# Nanobody mutations around a tryptophan of an isochorismatase-like protein

A tryptophan on a helix near the C-terminus marked this site on the target, an isochorismatase-like domain-containing protein from Lachnospiraceae. The binder was a 124-residue nanobody, numbered sequentially along its chain. All structures and binding effects here, however plausible, were computed and not measured.

Target sequence: MKKILFLIIDMQNGFVNKYTEGLDRKILDFHDKIKDRVITAGTRYVNHEHTACYLFEGWKDCMAGSKEAEIIPTLVPIMERVFDKDKYSCWNEEMRRYIRDDNVEKVYFAGVNTGCCVLHSAFDFYDDLVDCTVIEDLCGSTSGIKEHEEGIAVLRSCITKERVVTAEEALKEINLDLWGSLPCEYNVRKQ

Starting nanobody: QVQLQESGGGLVQAGDSLRLSCAASGRTSNVFIMGWFRQAPGKEREFVAGILVDGSRTHYADFVKGRFTISRDNVKNTVYLQMNSLKPEDTAVYYCAAMEFDSLAEDGEFKQYWGQGTQVTVSS

Initially, binder Ile33, Phe37, Phe47, Ala97 and Met99 surrounded that tryptophan, target Trp179, and binder Gln112 hydrogen-bonded to it. Mutations below are always the binder's, each made on the working design, the best so far.

## Gly35 to Pro, Ile51 to Thr, Ala97 to Pro, Phe110 to Arg

Predicted affinity declined sharply for this mutant. Ala97 had rested against target Trp179 and Phe110 against Asn175, while Gly35 and Ile51 only grazed the target. No reliable bound structure emerged. The prolines may have distorted the nanobody's strands, but no single mutation could be blamed.

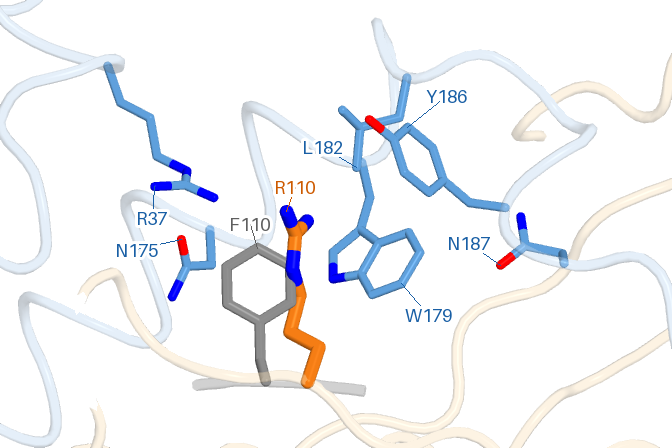
Phe110 to Arg near target Asn175, Tyr186 and Asn187, with the old side chain gray, the new one orange and target residues blue. In every panel, a dashed line is a polar contact in that particular model; some don't hold up in repeat predictions, and the text doesn't count them.

## Leu52 to Arg, Tyr113 to His

With these mutations, modelled affinity fell steeply. Leu52 had lain against target Lys172 and Leu176, while Tyr113 had no stable contact. The complex could not be modelled with confidence. Arginine may have suited that partly hydrophobic, partly positive surface poorly.

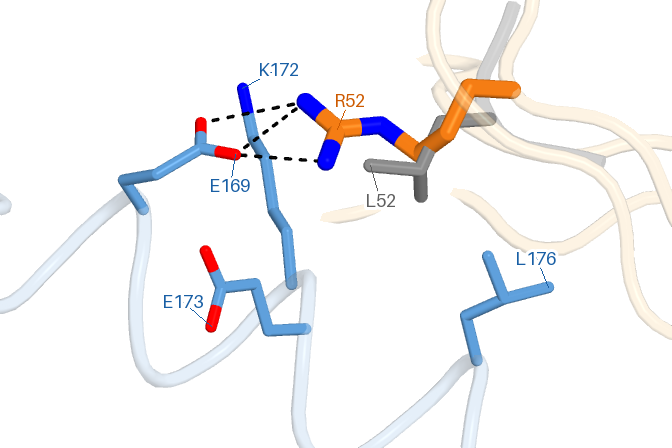
Leu52 to Arg beside target Lys172, Glu173 and Leu176.

## Phe110 to Leu

This mutant was predicted to bind more strongly than the working design. In CDR3, phenylalanine had touched target Asn175 and made a backbone hydrogen bond to Asn187. Leucine lacked that bond here but contacted both Asn175 and Tyr186, suggesting that a smaller side chain fitted better between helix and loop. Leu110 was carried forward.

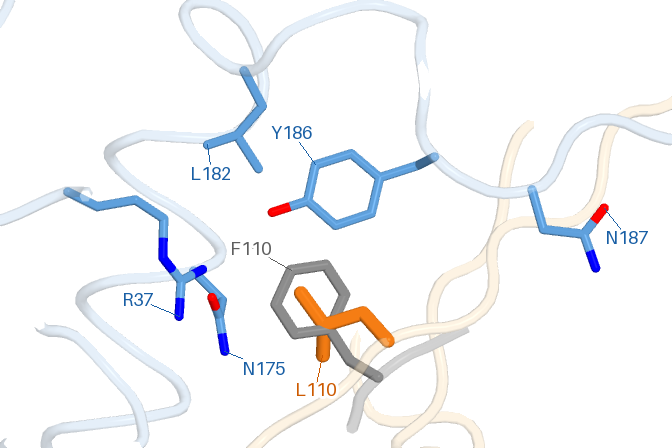
Phe110 to Leu among target Asn175, Tyr186 and Asn187.

## Ile33 to Ser, Gly50 to Phe, Thr58 to Ile, Gly108 to Trp

The computed interaction lost much of its strength. Ile33 had bridged target Asn175, Leu176 and Trp179, whereas the other three residues only brushed the target. No dependable pose was found. Losing a central hydrophobic group and replacing glycines with rings were both plausible causes.

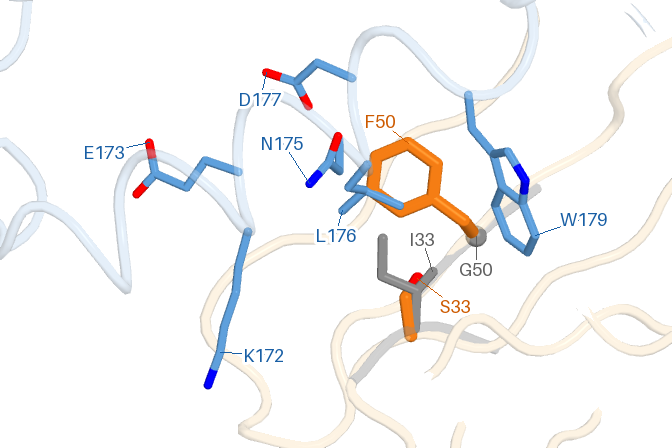
Ile33 to Ser and Gly50 to Phe near target Asn175, Leu176 and Trp179, overlaid on the earlier design's pose.

## Leu52 to His, Ala97 to Val, Asp107 to Gly, Leu110 to Phe

The predicted verdict was a severely impaired binder. The mutations altered residues touching target Leu176, Trp179 and Tyr186, along with the peripheral Asp107, and left the binding mode uncertain. Phe110 had been tolerated in the starting design, so the other mutations probably contributed.

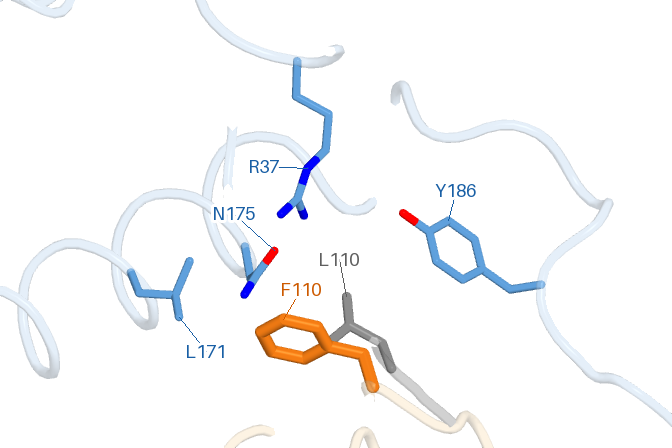
Leu110 to Phe near target Asn175 and Tyr186, overlaid on the earlier design's pose.

## Asp107 to Glu, Leu110 to Phe

Predicted affinity declined for this pair. Position 107 traded glancing contacts with target Asp32 and Lys33 for one with Gln191. Phe110 touched Leu171 and Asn175 but gave up leucine's contact with Tyr186. This agreed with the earlier preference for leucine, although Glu107 may also have mattered.

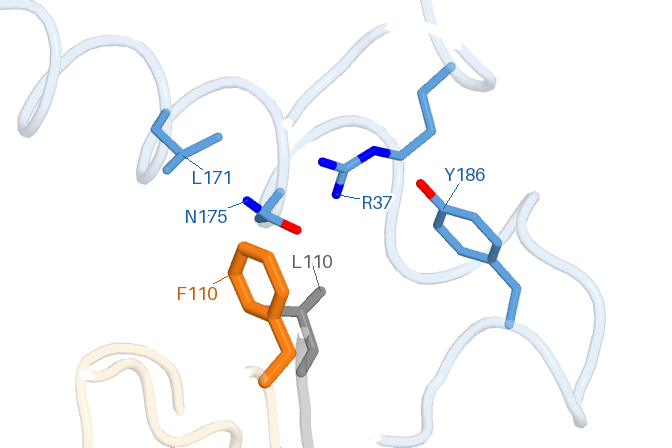
Leu110 to Phe beside target Leu171, Asn175 and Tyr186.

## Thr58 to Ala, Met99 to Trp

When both were made, expected affinity dropped far below the working design's. Thr58 had only skimmed target Leu176, but Met99 had pressed against Trp179. No trustworthy complex was obtained, perhaps because a rigid indole could not fit where flexible methionine had.

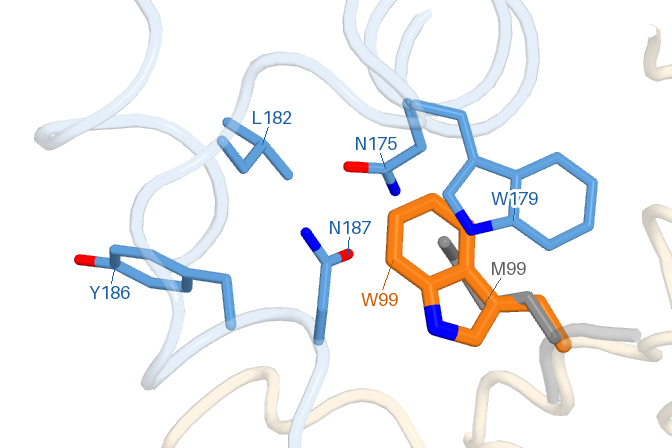
Met99 to Trp near target Asn175, Trp179 and Leu182.

## Ala97 to Asp, Phe101 to Leu

This mutant was predicted to bind much less strongly. Asp97 still contacted target Trp179, but put a carboxylate in hydrophobic surroundings, and binder Gln112 lost its hydrogen bond to that tryptophan. Leu101 kept phenylalanine's contact with target Leu171 but not with Lys172. Burying a charge seemed the likelier cost, though the two were not separated.

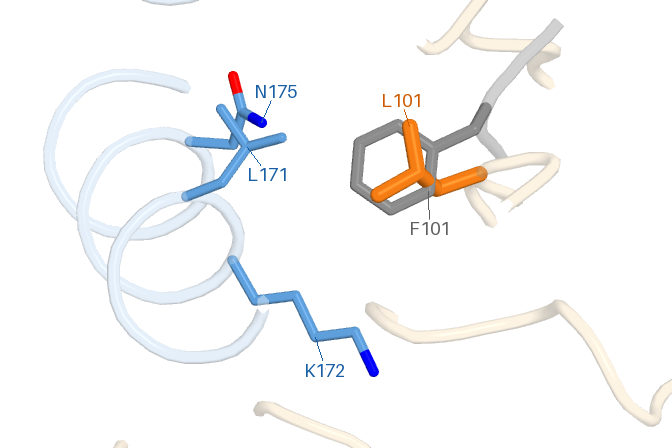
Phe101 to Leu beside target Leu171, Lys172 and Asn175.

## Gly50 to Tyr

The modelled interaction weakened drastically. Gly50 had sat just within reach of target Leu176 and Trp179, and tyrosine yielded no credible pose. Together with the earlier Phe50 mutant, this suggested that there was no room for a ring.

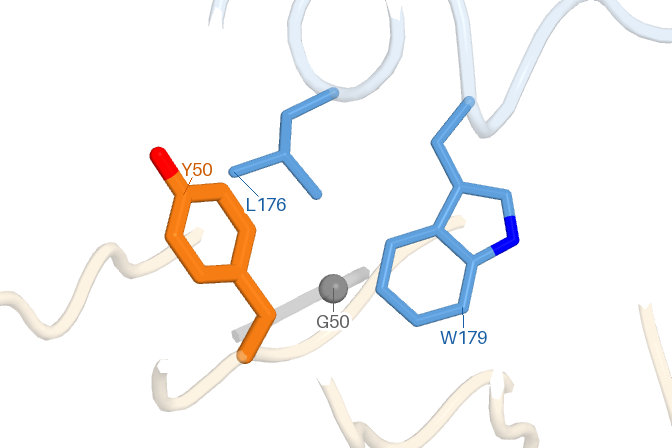
Gly50 to Tyr facing target Leu176 and Trp179.

## Leu52 to Phe

The prediction was again a badly impaired binder. Leucine had fitted against target Lys172 and Leu176, while phenylalanine left the complex unresolved. Hydrophobicity alone was apparently insufficient. Arginine and histidine had also appeared in poor mutants, so leucine's size and branched shape probably mattered.

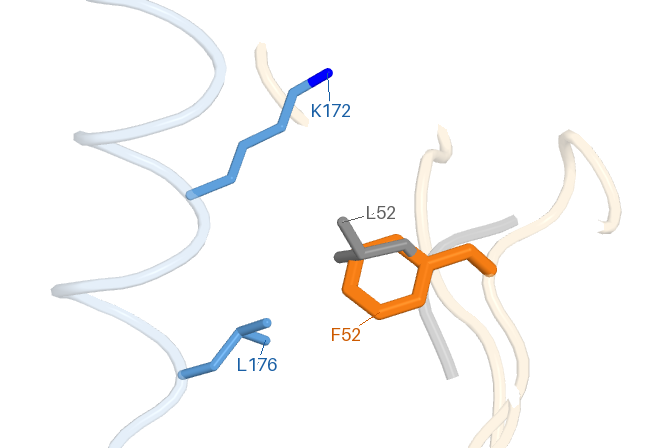
Leu52 to Phe beside target Lys172 and Leu176.

## Gly55 to Ser, Lys111 to Thr

Predicted affinity improved for this mutant. Lys111 had no lasting contact in the working design, whereas Thr111 settled against target Arg189, plausibly helped by removal of a like charge. Position 55 stayed clear of the target.

Elsewhere, binder Asp54 gained a salt bridge to target Lys172, binder Phe37 reached Cys184 and binder Leu52 reached Glu173, while binder Arg57 left Leu176. Both mutations were kept, their separate effects unknown.

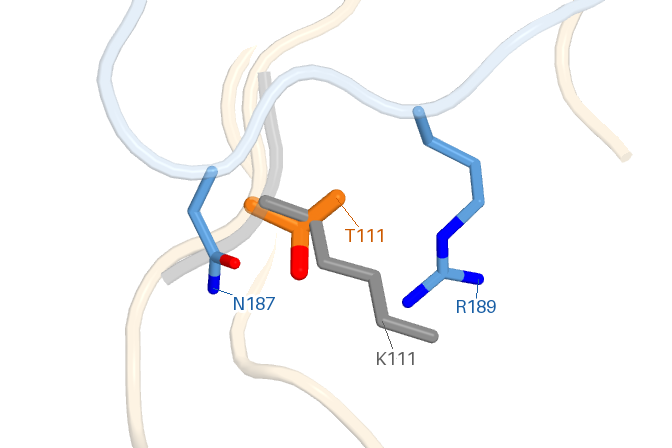
Lys111 to Thr near target Asn187 and Arg189.

## Asp107 to Thr

With this mutation, computed affinity was essentially preserved. Both residues merely grazed target Lys33, so the negative charge seemed to contribute little. The working design retained Asp107.

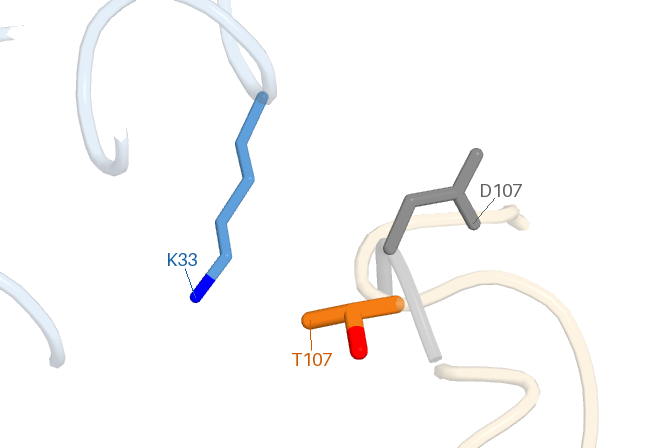
Asp107 to Thr near target Lys33.

## Phe32 to Asp, Leu110 to Val

This mutant was predicted to bind less strongly. Asp32 formed a salt bridge with target Lys172 but lost phenylalanine's contact with Asn175. Val110 also left Asn175, making backbone hydrogen bonds with Asn187 and Arg189.

Binder Phe101 picked up Asn175, but binder Glu109 lost a hydrogen bond to target Tyr186, and binder Thr111 and Gln112 lost contact with Arg189 and Leu182, respectively. The new contacts apparently did not repay these losses.

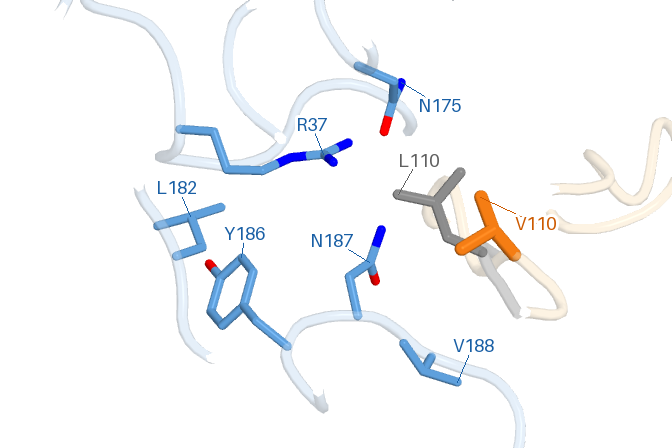
Leu110 to Val near target Asn175, Tyr186 and Asn187.

## Ile51 to Met, Asp54 to Ser, Arg57 to Tyr, Leu110 to Val

The predicted interaction gained strength over the working design. Arg57 had formed a salt bridge with target Asp177 but lay close to the like charges of Lys2 and Lys106. Neutral Tyr57 hydrogen-bonded to both Lys106 and Asp177 and lay against Glu173 and Leu176, an apparently better match for this mixed-charge patch.

Ser54 gave up the salt bridge to target Lys172, Met51 remained marginal, and Val110 left Asn175 while keeping a backbone bond to Asn187. Binder Phe47 gained target Leu176, and binder Leu52 lost Glu173. All four mutations were carried forward, with Tyr57 a plausible but unisolated source of the gain.

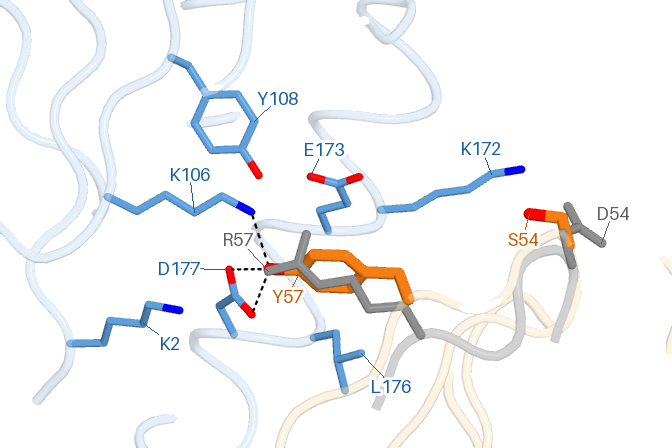
Arg57 to Tyr and Asp54 to Ser near target Lys2, Lys106, Lys172, Glu173, Leu176 and Asp177.

## Ser54 to Leu, Gly108 to Leu

The computed verdict was an impaired binder. Leu54 lost serine's faint contact with target Lys172. Leu108 met Lys33, Arg37 and Leu171, where glycine had only brushed Lys33. These added contacts did not explain the decline, and neither mutation was kept.

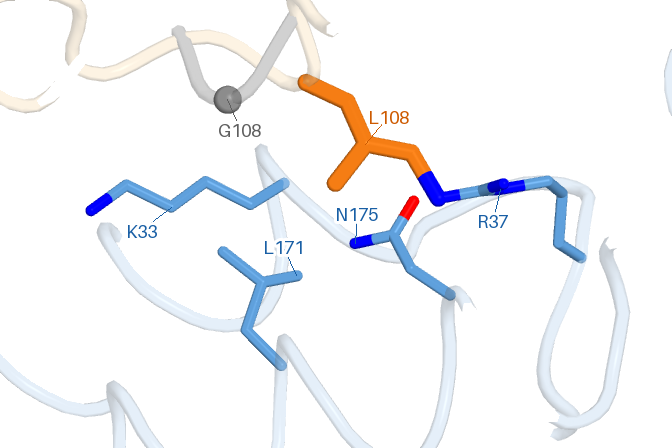
Gly108 to Leu among target Lys33, Arg37 and Leu171.

## The final design

The best design carried Met51, Ser54, Ser55, Tyr57, Val110 and Thr111. It was predicted to bind far better than the starting nanobody, with a confidently modelled interface.

Final nanobody: QVQLQESGGGLVQAGDSLRLSCAASGRTSNVFIMGWFRQAPGKEREFVAGMLVSSSYTHYADFVKGRFTISRDNVKNTVYLQMNSLKPEDTAVYYCAAMEFDSLAEDGEVTQYWGQGTQVTVSS

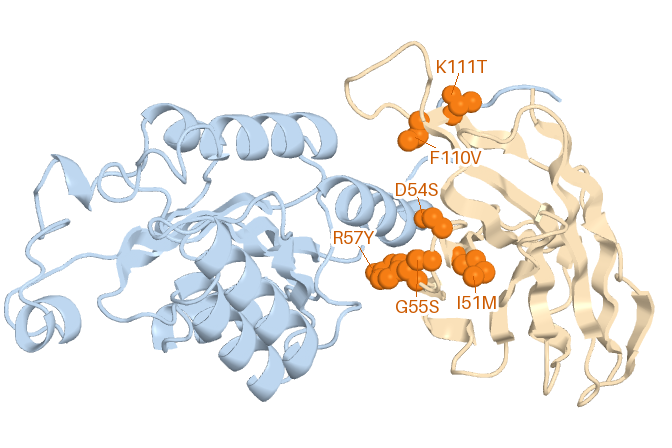
The whole final complex, target pale blue and binder pale orange, with side chains that differ from the start as orange spheres.

## What this target wanted

The predictions favored a close hydrophobic fit around target Trp179, supplied by binder Ile33, Phe37, Phe47, Ala97 and Met99, with Gln112 providing a hydrogen bond. Along the same helix, they favored keeping binder Phe32 and Phe101 against Lys172, Leu52 and His59 against Leu176, and glycine at 50.

At the charged edges, the preferred designs had neutral hydrogen-bonding residues: binder Tyr57 between target Lys106 and Asp177, and binder Thr111 beside Asn187 and Arg189. Binder position 110 suited an aliphatic residue, either leucine or, in the final combination, valine. Binder Gln112 and Trp114 held the target's C-terminal loop through backbone hydrogen bonds.

The clearest things to avoid were aromatic rings at binder positions 50 and 52. Combined mutants also cautioned against charge or proline at 97, extra bulk at 99 and serine at 33. An added salt bridge or extra peripheral contact did not by itself guarantee better predicted binding.